The target is MC120L, from Molluscipoxvirus.

Target sequence: MFVADNTLLLLPRGTPWPSGLTAGGRVLTPFNARAYVHVAHTDEPFDVDERVPAVCMVNPTYEQLLRTCVFLRRRRWGGELRLLLERRRDAQPFCG

Starting nanobody, numbered sequentially along the chain: QVQLQESGGGLVQAGGSLRLSCAASGRTSSISLMGWFRQAPGKEREFVAAINWRSGSTYDADSVKGRFAISRDNAKNTVYLQMNSLKPEDTAVYYCAANEYPYGIAHPDNYKYWGQGTQVTVSS

Folding the sequences together gives this model.
Amino acid sequence: MFVADNTLLLLPRGTPWPSGLTAGGRVLTPFNARAYVHVAHTDEPFDVDERVPAVCMVNPTYEQLLRTCVFLRRRRWGGELRLLLERRRDAQPFCG
Amino acid sequence: QVQLQESGGGLVQAGGSLRLSCAASGRTSSISLMGWFRQAPGKEREFVAAINWRSGSTYDADSVKGRFAISRDNAKNTVYLQMNSLKPEDTAVYYCAANEYPYGIAHPDNYKYWGQGTQVTVSS
Repeated sequence: MFVADNTLLLLPRGTPWPSGLTAGGRVLTPFNARAYVHVAHTDEPFDVDERVPAVCMVNPTYEQLLRTCVFLRRRRWGGELRLLLERRRDAQPFCG
Repeated sequence: QVQLQESGGGLVQAGGSLRLSCAASGRTSSISLMGWFRQAPGKEREFVAAINWRSGSTYDADSVKGRFAISRDNAKNTVYLQMNSLKPEDTAVYYCAANEYPYGIAHPDNYKYWGQGTQVTVSS
């Protein structure tokens, strides 16, 4: 999965780093990711502004997804919300 | 480059108050997040409070809620931490920190700029 530079990556607690994420022509690892993307935990405080072109949520729960959609709409943020569902094949919901 | 300078630390009796200041200088127009961390001897660095410079939103650690307040003076590029009802367990070196992005507010790895720290000692 390719993500744009400056994507905000929202990670779940207690799970391994997602495989197959790339940005800037490189596979992202815990050690190189912050050179290309922003990293936060899904349940920790975070924010967005116009400098963030996309938010990518990794394996969110339904409640986490809904809460994030409400927050992004409240901020009137115009970027793309993306989902990375590892070992899952379910359809991805969108907000916005 | 951004430089941060803390001031206002010192010795105070339990129940007392102090106000810390952190002045930012250099290329400050890019700063979106400023905050405070603290480190007591033998402990890891702990988030205290932060303010989103653009929105004005504030964030406090549970351990200081209702006692500490973060505020800003945009004209002076300065952040303040008002500390009230101080307890001996608030004794620590307090560090000012800043970042260009307001993402991941409570995690020190997301802060690019750091001050040298100011000592706060609360006696019983």

All structures and outcomes here are computed predictions, not measurements.

Versus the starting sequence, Arg54→Ser/Ser55→Gly/Pro102→Val/Asp109→Arg is predicted to bind worse. In CDR2, Arg54 forms salt bridges with the target's Asp49 and Glu50, and in CDR3, Pro102 rests against its Asp47. The other two positions only graze the target. This candidate cannot be placed reliably, so no single swap can be blamed, and the start remains the parent sequence.

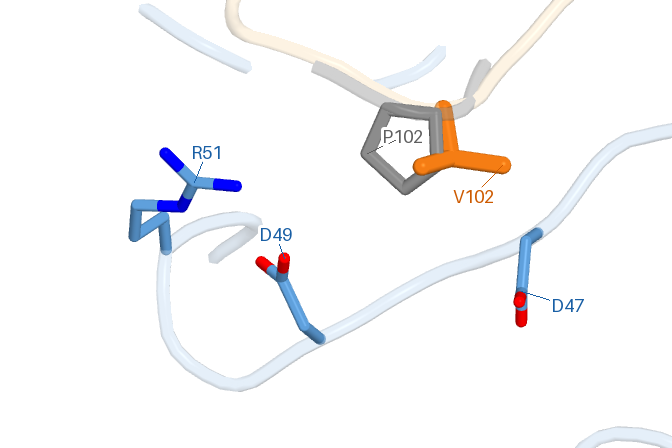
Pro102→Val overlaid on the parent's pose near target Asp47, Asp49 and Arg51, with the old side chain gray, the new one orange and target residues blue. Each close-up shows one of several predicted models, with close polar atoms joined by dashes; the description keeps to bonds found in a majority of the models.

Pro108→Ala: no change in predicted binding. Neither residue at this CDR3 position makes lasting contact with the target, and the loop apparently manages without proline's rigidity. The swap is not kept.

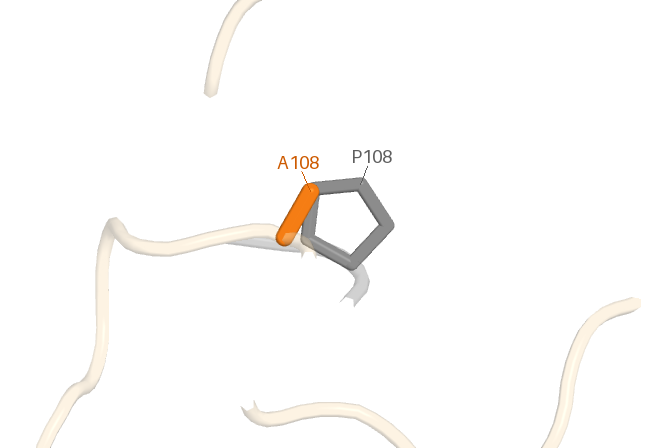
Pro108→Ala, with no target residue close enough to draw.

With Ser32→Asp, the modelled association with the target seems to improve. A hydrogen bond from this CDR1 position to the target's Arg51 becomes a salt bridge, and the charge pairing probably explains the gain. In CDR3, Glu100 loses a backbone hydrogen bond to Arg51, while Tyr103 gains one to the target's Asp47 and Ala106 settles against its Pro45. This candidate becomes the parent sequence.

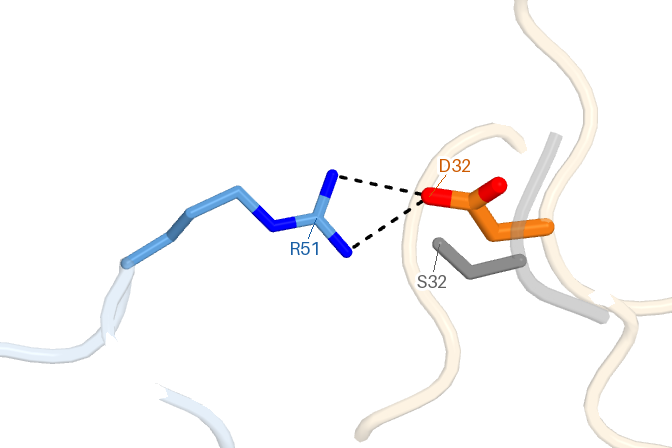
Ser32→Asp beside target Arg51.

Predicted binding after Tyr59→Asp/Glu100→Leu/Ile105→Leu/Ala106→Val deteriorates sharply, and the parent sequence stays. Before the swaps, Tyr59 of CDR2 and Ile105 and Ala106 of CDR3 all lie against the target's Pro45, with Tyr59 also hydrogen-bonding to its Asp47. Glu100 contributes little contact. No dependable pose emerges afterwards. Reshaping three neighbors of Pro45 and putting an acid near Asp47 are plausible causes, but cannot be separated.

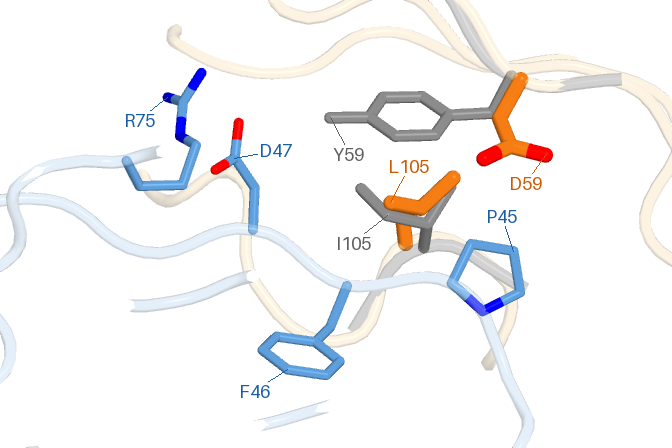
Ile105→Leu and Tyr59→Asp with target Pro45, Phe46, Asp47 and Arg75.

The next candidate carries Tyr59→Trp/Tyr101→Arg/Gly104→Glu/Asp109→Glu and is predicted to bind more strongly than the parent sequence, which it replaces. Where Gly104 hardly reached the target, Glu104 forms a salt bridge with its helix residue Arg34, lies along its strand residues His38 and Val39, and hydrogen-bonds to the Val39 backbone. Trp59 gives up tyrosine's hydrogen bond but lays a broader ring over the target's Pro45 and Asp47.

Arg101 loses tyrosine's packing with the target's His38 and sits against the like-charged Arg51, while Glu109 makes no lasting contact. Elsewhere, binder His107 gains a hydrogen bond to target Glu44, Ile105 and Asn110 lose theirs to target Pro45 and Arg34, and Arg54 stops packing against target Arg51. Glu104 adds the most visible interactions, but the credit belongs to the set.

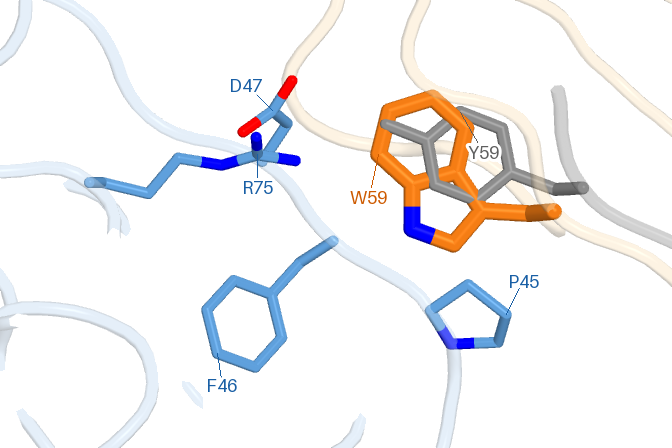
Tyr59→Trp with target Pro45, Phe46, Asp47 and Arg75.

Versus the parent sequence, Ser57→Asn is predicted to bind worse and is dropped. In CDR2, Ser57 hydrogen-bonds to Arg75 on a target helix, whereas asparagine only brushes Arg75 and Asp47. The longer amide probably cannot reproduce the geometry of the small hydroxyl.

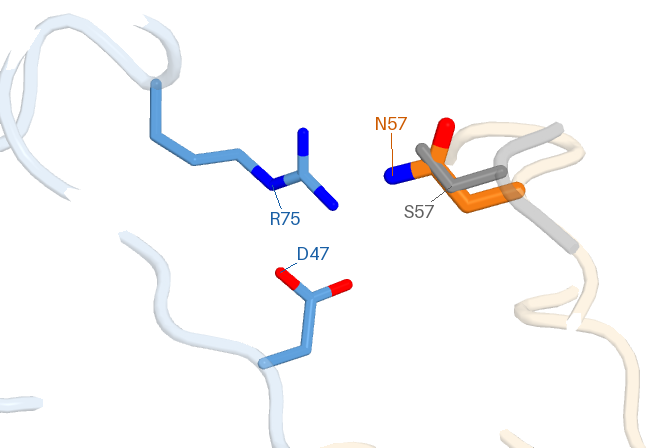
Ser57→Asn near target Asp47 and Arg75.

Asn52→His: a much worse binder in the prediction, and not kept. Asn52 in CDR2 hydrogen-bonds to the target's Asp47, which histidine scarcely reaches. Histidine can donate hydrogen bonds too, so the trouble is likely the size and shape of its ring.

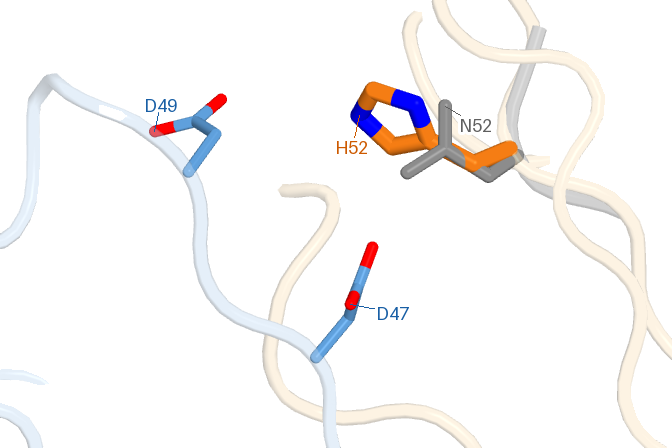
Asn52→His near target Asp47 and Asp49.

With Ala106→Pro, the predicted association seems to hold. Proline keeps alanine's contact with the target's Pro45 and extends it to Glu44, and binder Asn110 regains its hydrogen bond to target Arg34. These additions bring no clear advantage, so the parent sequence keeps alanine.

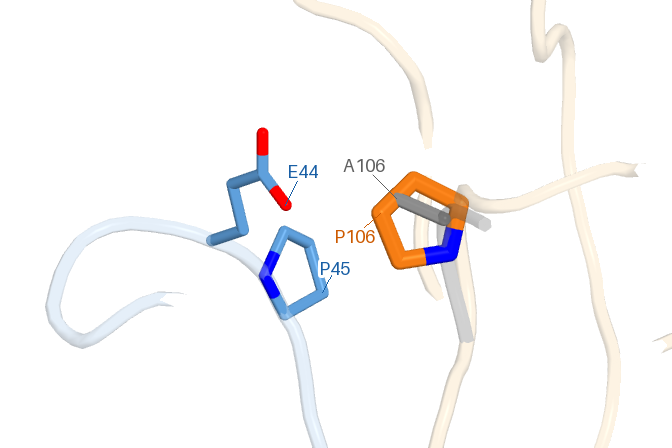
Ala106→Pro beside target Glu44 and Pro45.

Predicted binding after Asn110→Ser improves, making this candidate the parent sequence. Asn110 in CDR3 has no stable contact in the previous parent, and serine only skims the target's Arg34. Binder Arg54 also packs against target Arg51 again. These small changes do not really explain the gain.

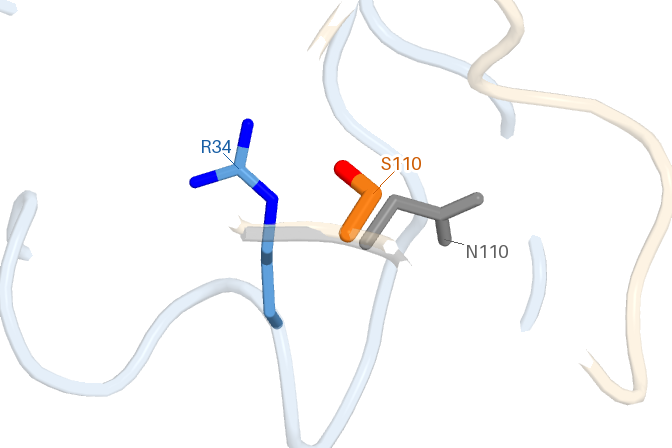
Asn110→Ser near target Arg34.

The candidate with Arg54→Asn/Tyr103→Lys/Glu104→Tyr/Ser110→Asp is predicted to bind far more weakly than the parent sequence and is discarded. Tyr103 normally nestles among the target's His38, Asp47, Val48, Asp49 and Val52, hydrogen-bonding to Asp49, Arg51 and the Asp47 backbone. The swaps remove that ring along with the charges behind the Arg54 and Glu104 salt bridges, while Ser110 has little contact to lose. No reliable pose remains to show which loss matters most.

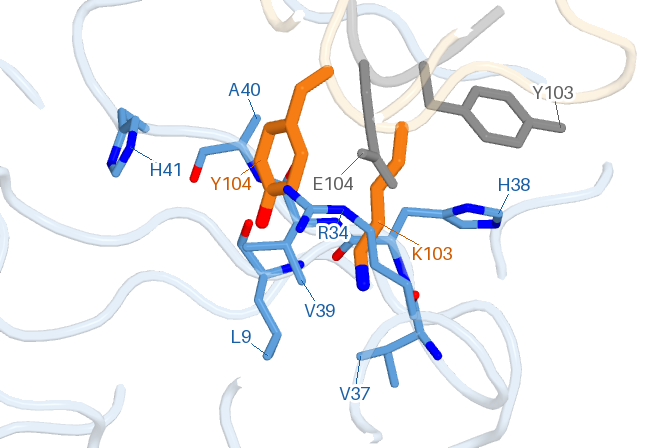
Tyr103→Lys and Glu104→Tyr overlaid on the parent's pose, with target residues including Arg34, His38 and Val39.

Versus the parent sequence, Tyr103→Arg is predicted to bind far worse and is not kept. This swap alone leaves the binder without a credible pose. The target's Asp47 and Asp49 might seem to invite a positive charge, but the site also includes two valines and Arg51. It probably needs tyrosine's combination of a flat ring and a hydroxyl, which would also fit the result of the candidate carrying Lys103.

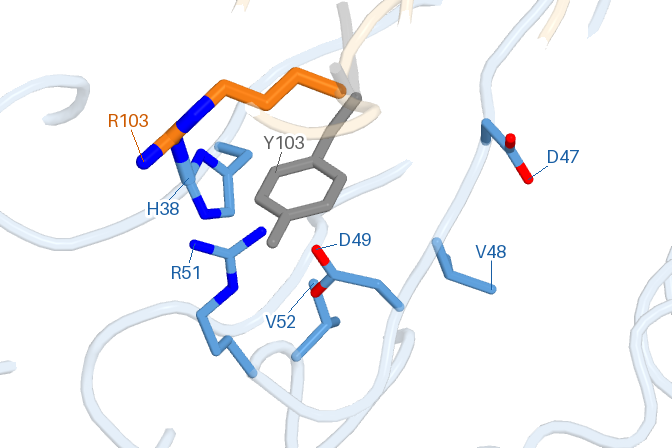
Tyr103→Arg among target His38, Asp47, Val48, Asp49, Arg51 and Val52.

Asn52→Phe: a much worse predicted binder, also set aside. The phenyl ring cannot supply asparagine's hydrogen bond to the target's Asp47, and the complex finds no trustworthy arrangement. Together with histidine, this suggests that the position needs a compact polar side chain.

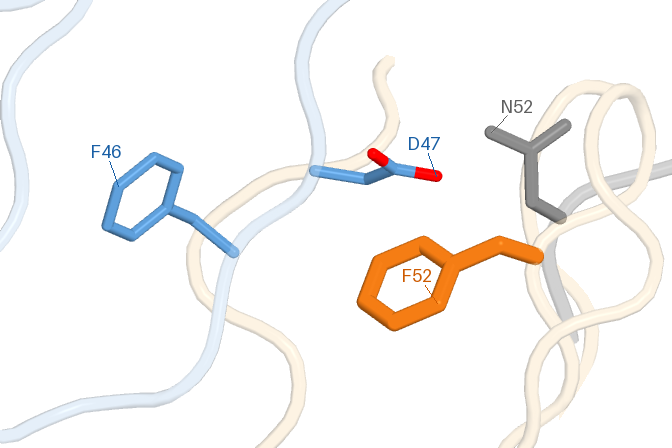
Asn52→Phe near target Phe46 and Asp47.

With Ile105→Thr, the predicted association seems to deteriorate greatly, so isoleucine stays. Both residues lie against the target's Pro45 and Phe46, so the contacts alone do not explain the drop. Threonine is smaller and more polar, and may cover this hydrophobic patch less well.

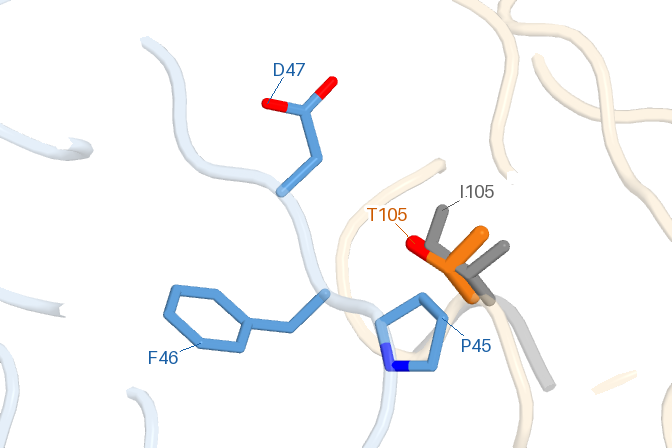
Ile105→Thr with target Pro45, Phe46 and Asp47.

Predicted binding after Ser57→Lys deteriorates, and the parent sequence is unchanged. The hydrogen bond to the target's Arg75 disappears, and lysine makes only glancing contact with its Asp47 and Phe71. Binder Asn52 also loses its bond to Asp47 and Arg54 its packing with target Arg51, although Ser110 gains a bond to target Arg34. As with asparagine, a longer side chain seems a poor substitute for serine, and this one may also be repelled by Arg75.

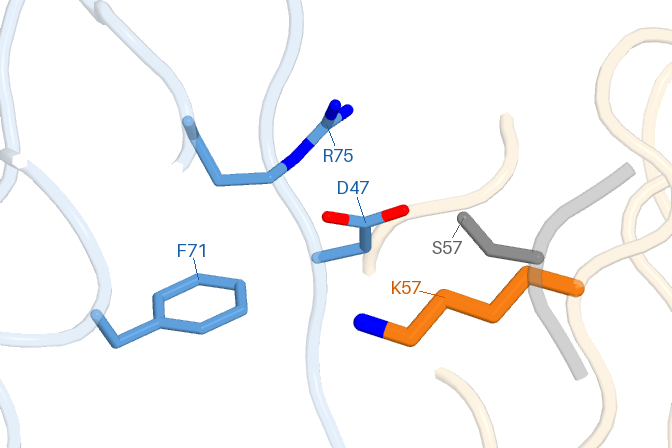
Ser57→Lys near target Asp47, Phe71 and Arg75.

The candidate with Arg54→Trp/Trp59→Phe/His107→Tyr/Ser110→Thr is predicted to bind more weakly than the parent sequence and is not adopted. Trp54 loses all of arginine's steady contacts, while Phe59 still covers the target's Pro45 and Asp47. In CDR3, Tyr107 goes beyond histidine's light touch, packing against target Ala40 and His41 and hydrogen-bonding to Glu44 and the His41 backbone. Thr110 leans on target Arg34, which also gains a salt bridge from binder Glu109, but Tyr103 loses its packing with target Asp47. The new contacts evidently do not compensate, though no one swap can be singled out.

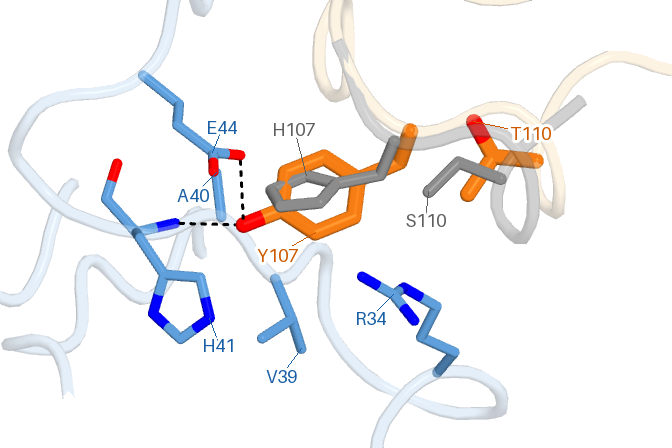
His107→Tyr and Ser110→Thr with target Arg34, Val39, Ala40, His41 and Glu44.

Versus the parent sequence, Arg54→Lys is predicted to bind equally well, and arginine is retained. Lysine stays near the target's like-charged Arg51 but forms neither salt bridge to its Asp49 and Glu50. Those bridges therefore look dispensable, which cautions against blaming their loss for the earlier results at position 54. A positive charge near the acidic pair may be enough.

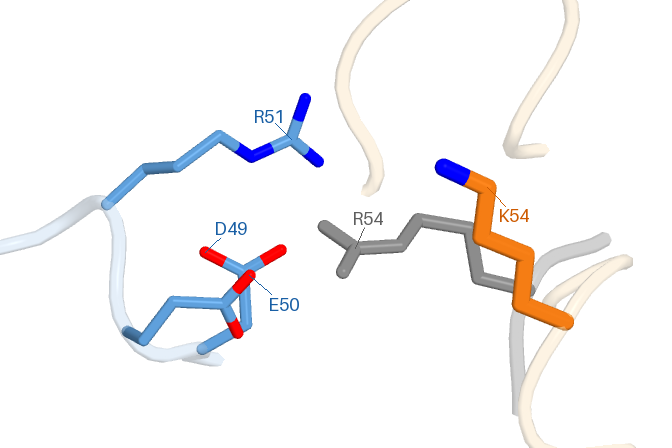
Arg54→Lys near target Asp49, Glu50 and Arg51.

Arg101→Gln: no change in predicted binding, and the swap is not kept. In this parent, Arg101 only grazes the target's His38, as does glutamine. Binder Arg54 loses its packing with target Arg51 at no evident cost. Arginine's charge at position 101 thus seems unnecessary.

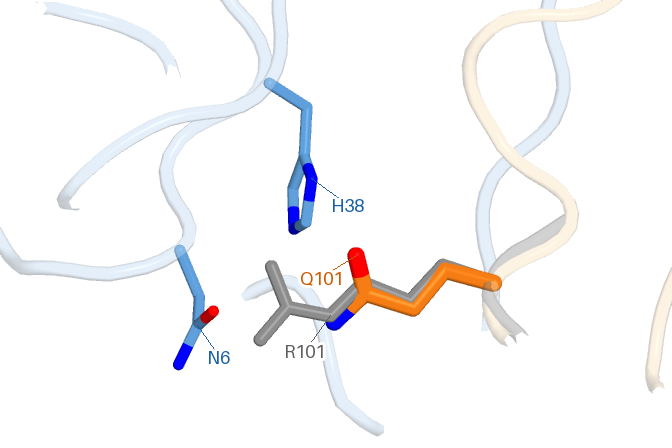
Arg101→Gln near target Asn6 and His38.

The best design overall carries Ser32→Asp/Tyr59→Trp/Tyr101→Arg/Gly104→Glu/Asp109→Glu/Asn110→Ser. It is predicted to bind far better than the start, although confidence in its modelled interface is only moderate.

Final sequence: QVQLQESGGGLVQAGGSLRLSCAASGRTSSIDLMGWFRQAPGKEREFVAAINWRSGSTWDADSVKGRFAISRDNAKNTVYLQMNSLKPEDTAVYYCAANERPYEIAHPESYKYWGQGTQVTVSS

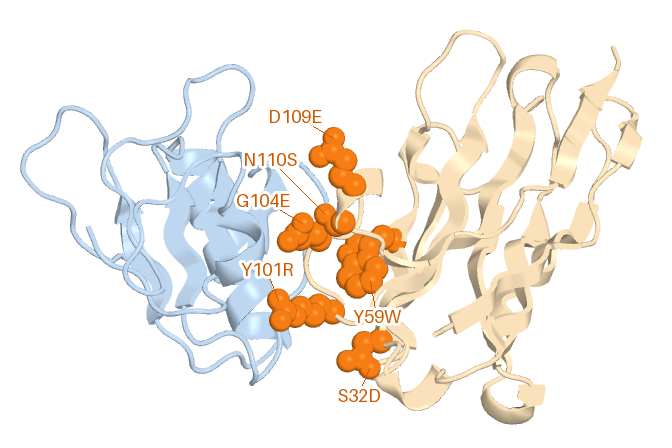
The final complex, with the target pale blue, the binder pale orange and side chains that differ from the start as orange spheres.

The predictions favor a binder that grips the target's loop from Glu44 to Val52 and the neighboring strand at His38. Three binder positions look most demanding: tyrosine at 103 between strand and loop, hydrophobic isoleucine at 105 against Pro45 and Phe46, and compact asparagine at 52 bonding to Asp47. Around them, the models favor an acid at 32 for the target's Arg51, serine at 57 for its Arg75, and serine over asparagine at 110. Glutamate at 104, facing the target's Arg34, and tryptophan at 59, over its Pro45, belong to a favored set but are untested alone. Binder positions 54, 101, 106 and 108 each tolerate the single swap tried there.

The changes to avoid, by these predictions, are rings at 52, longer side chains at 57, a positive charge in place of Tyr103 and a smaller polar residue at 105.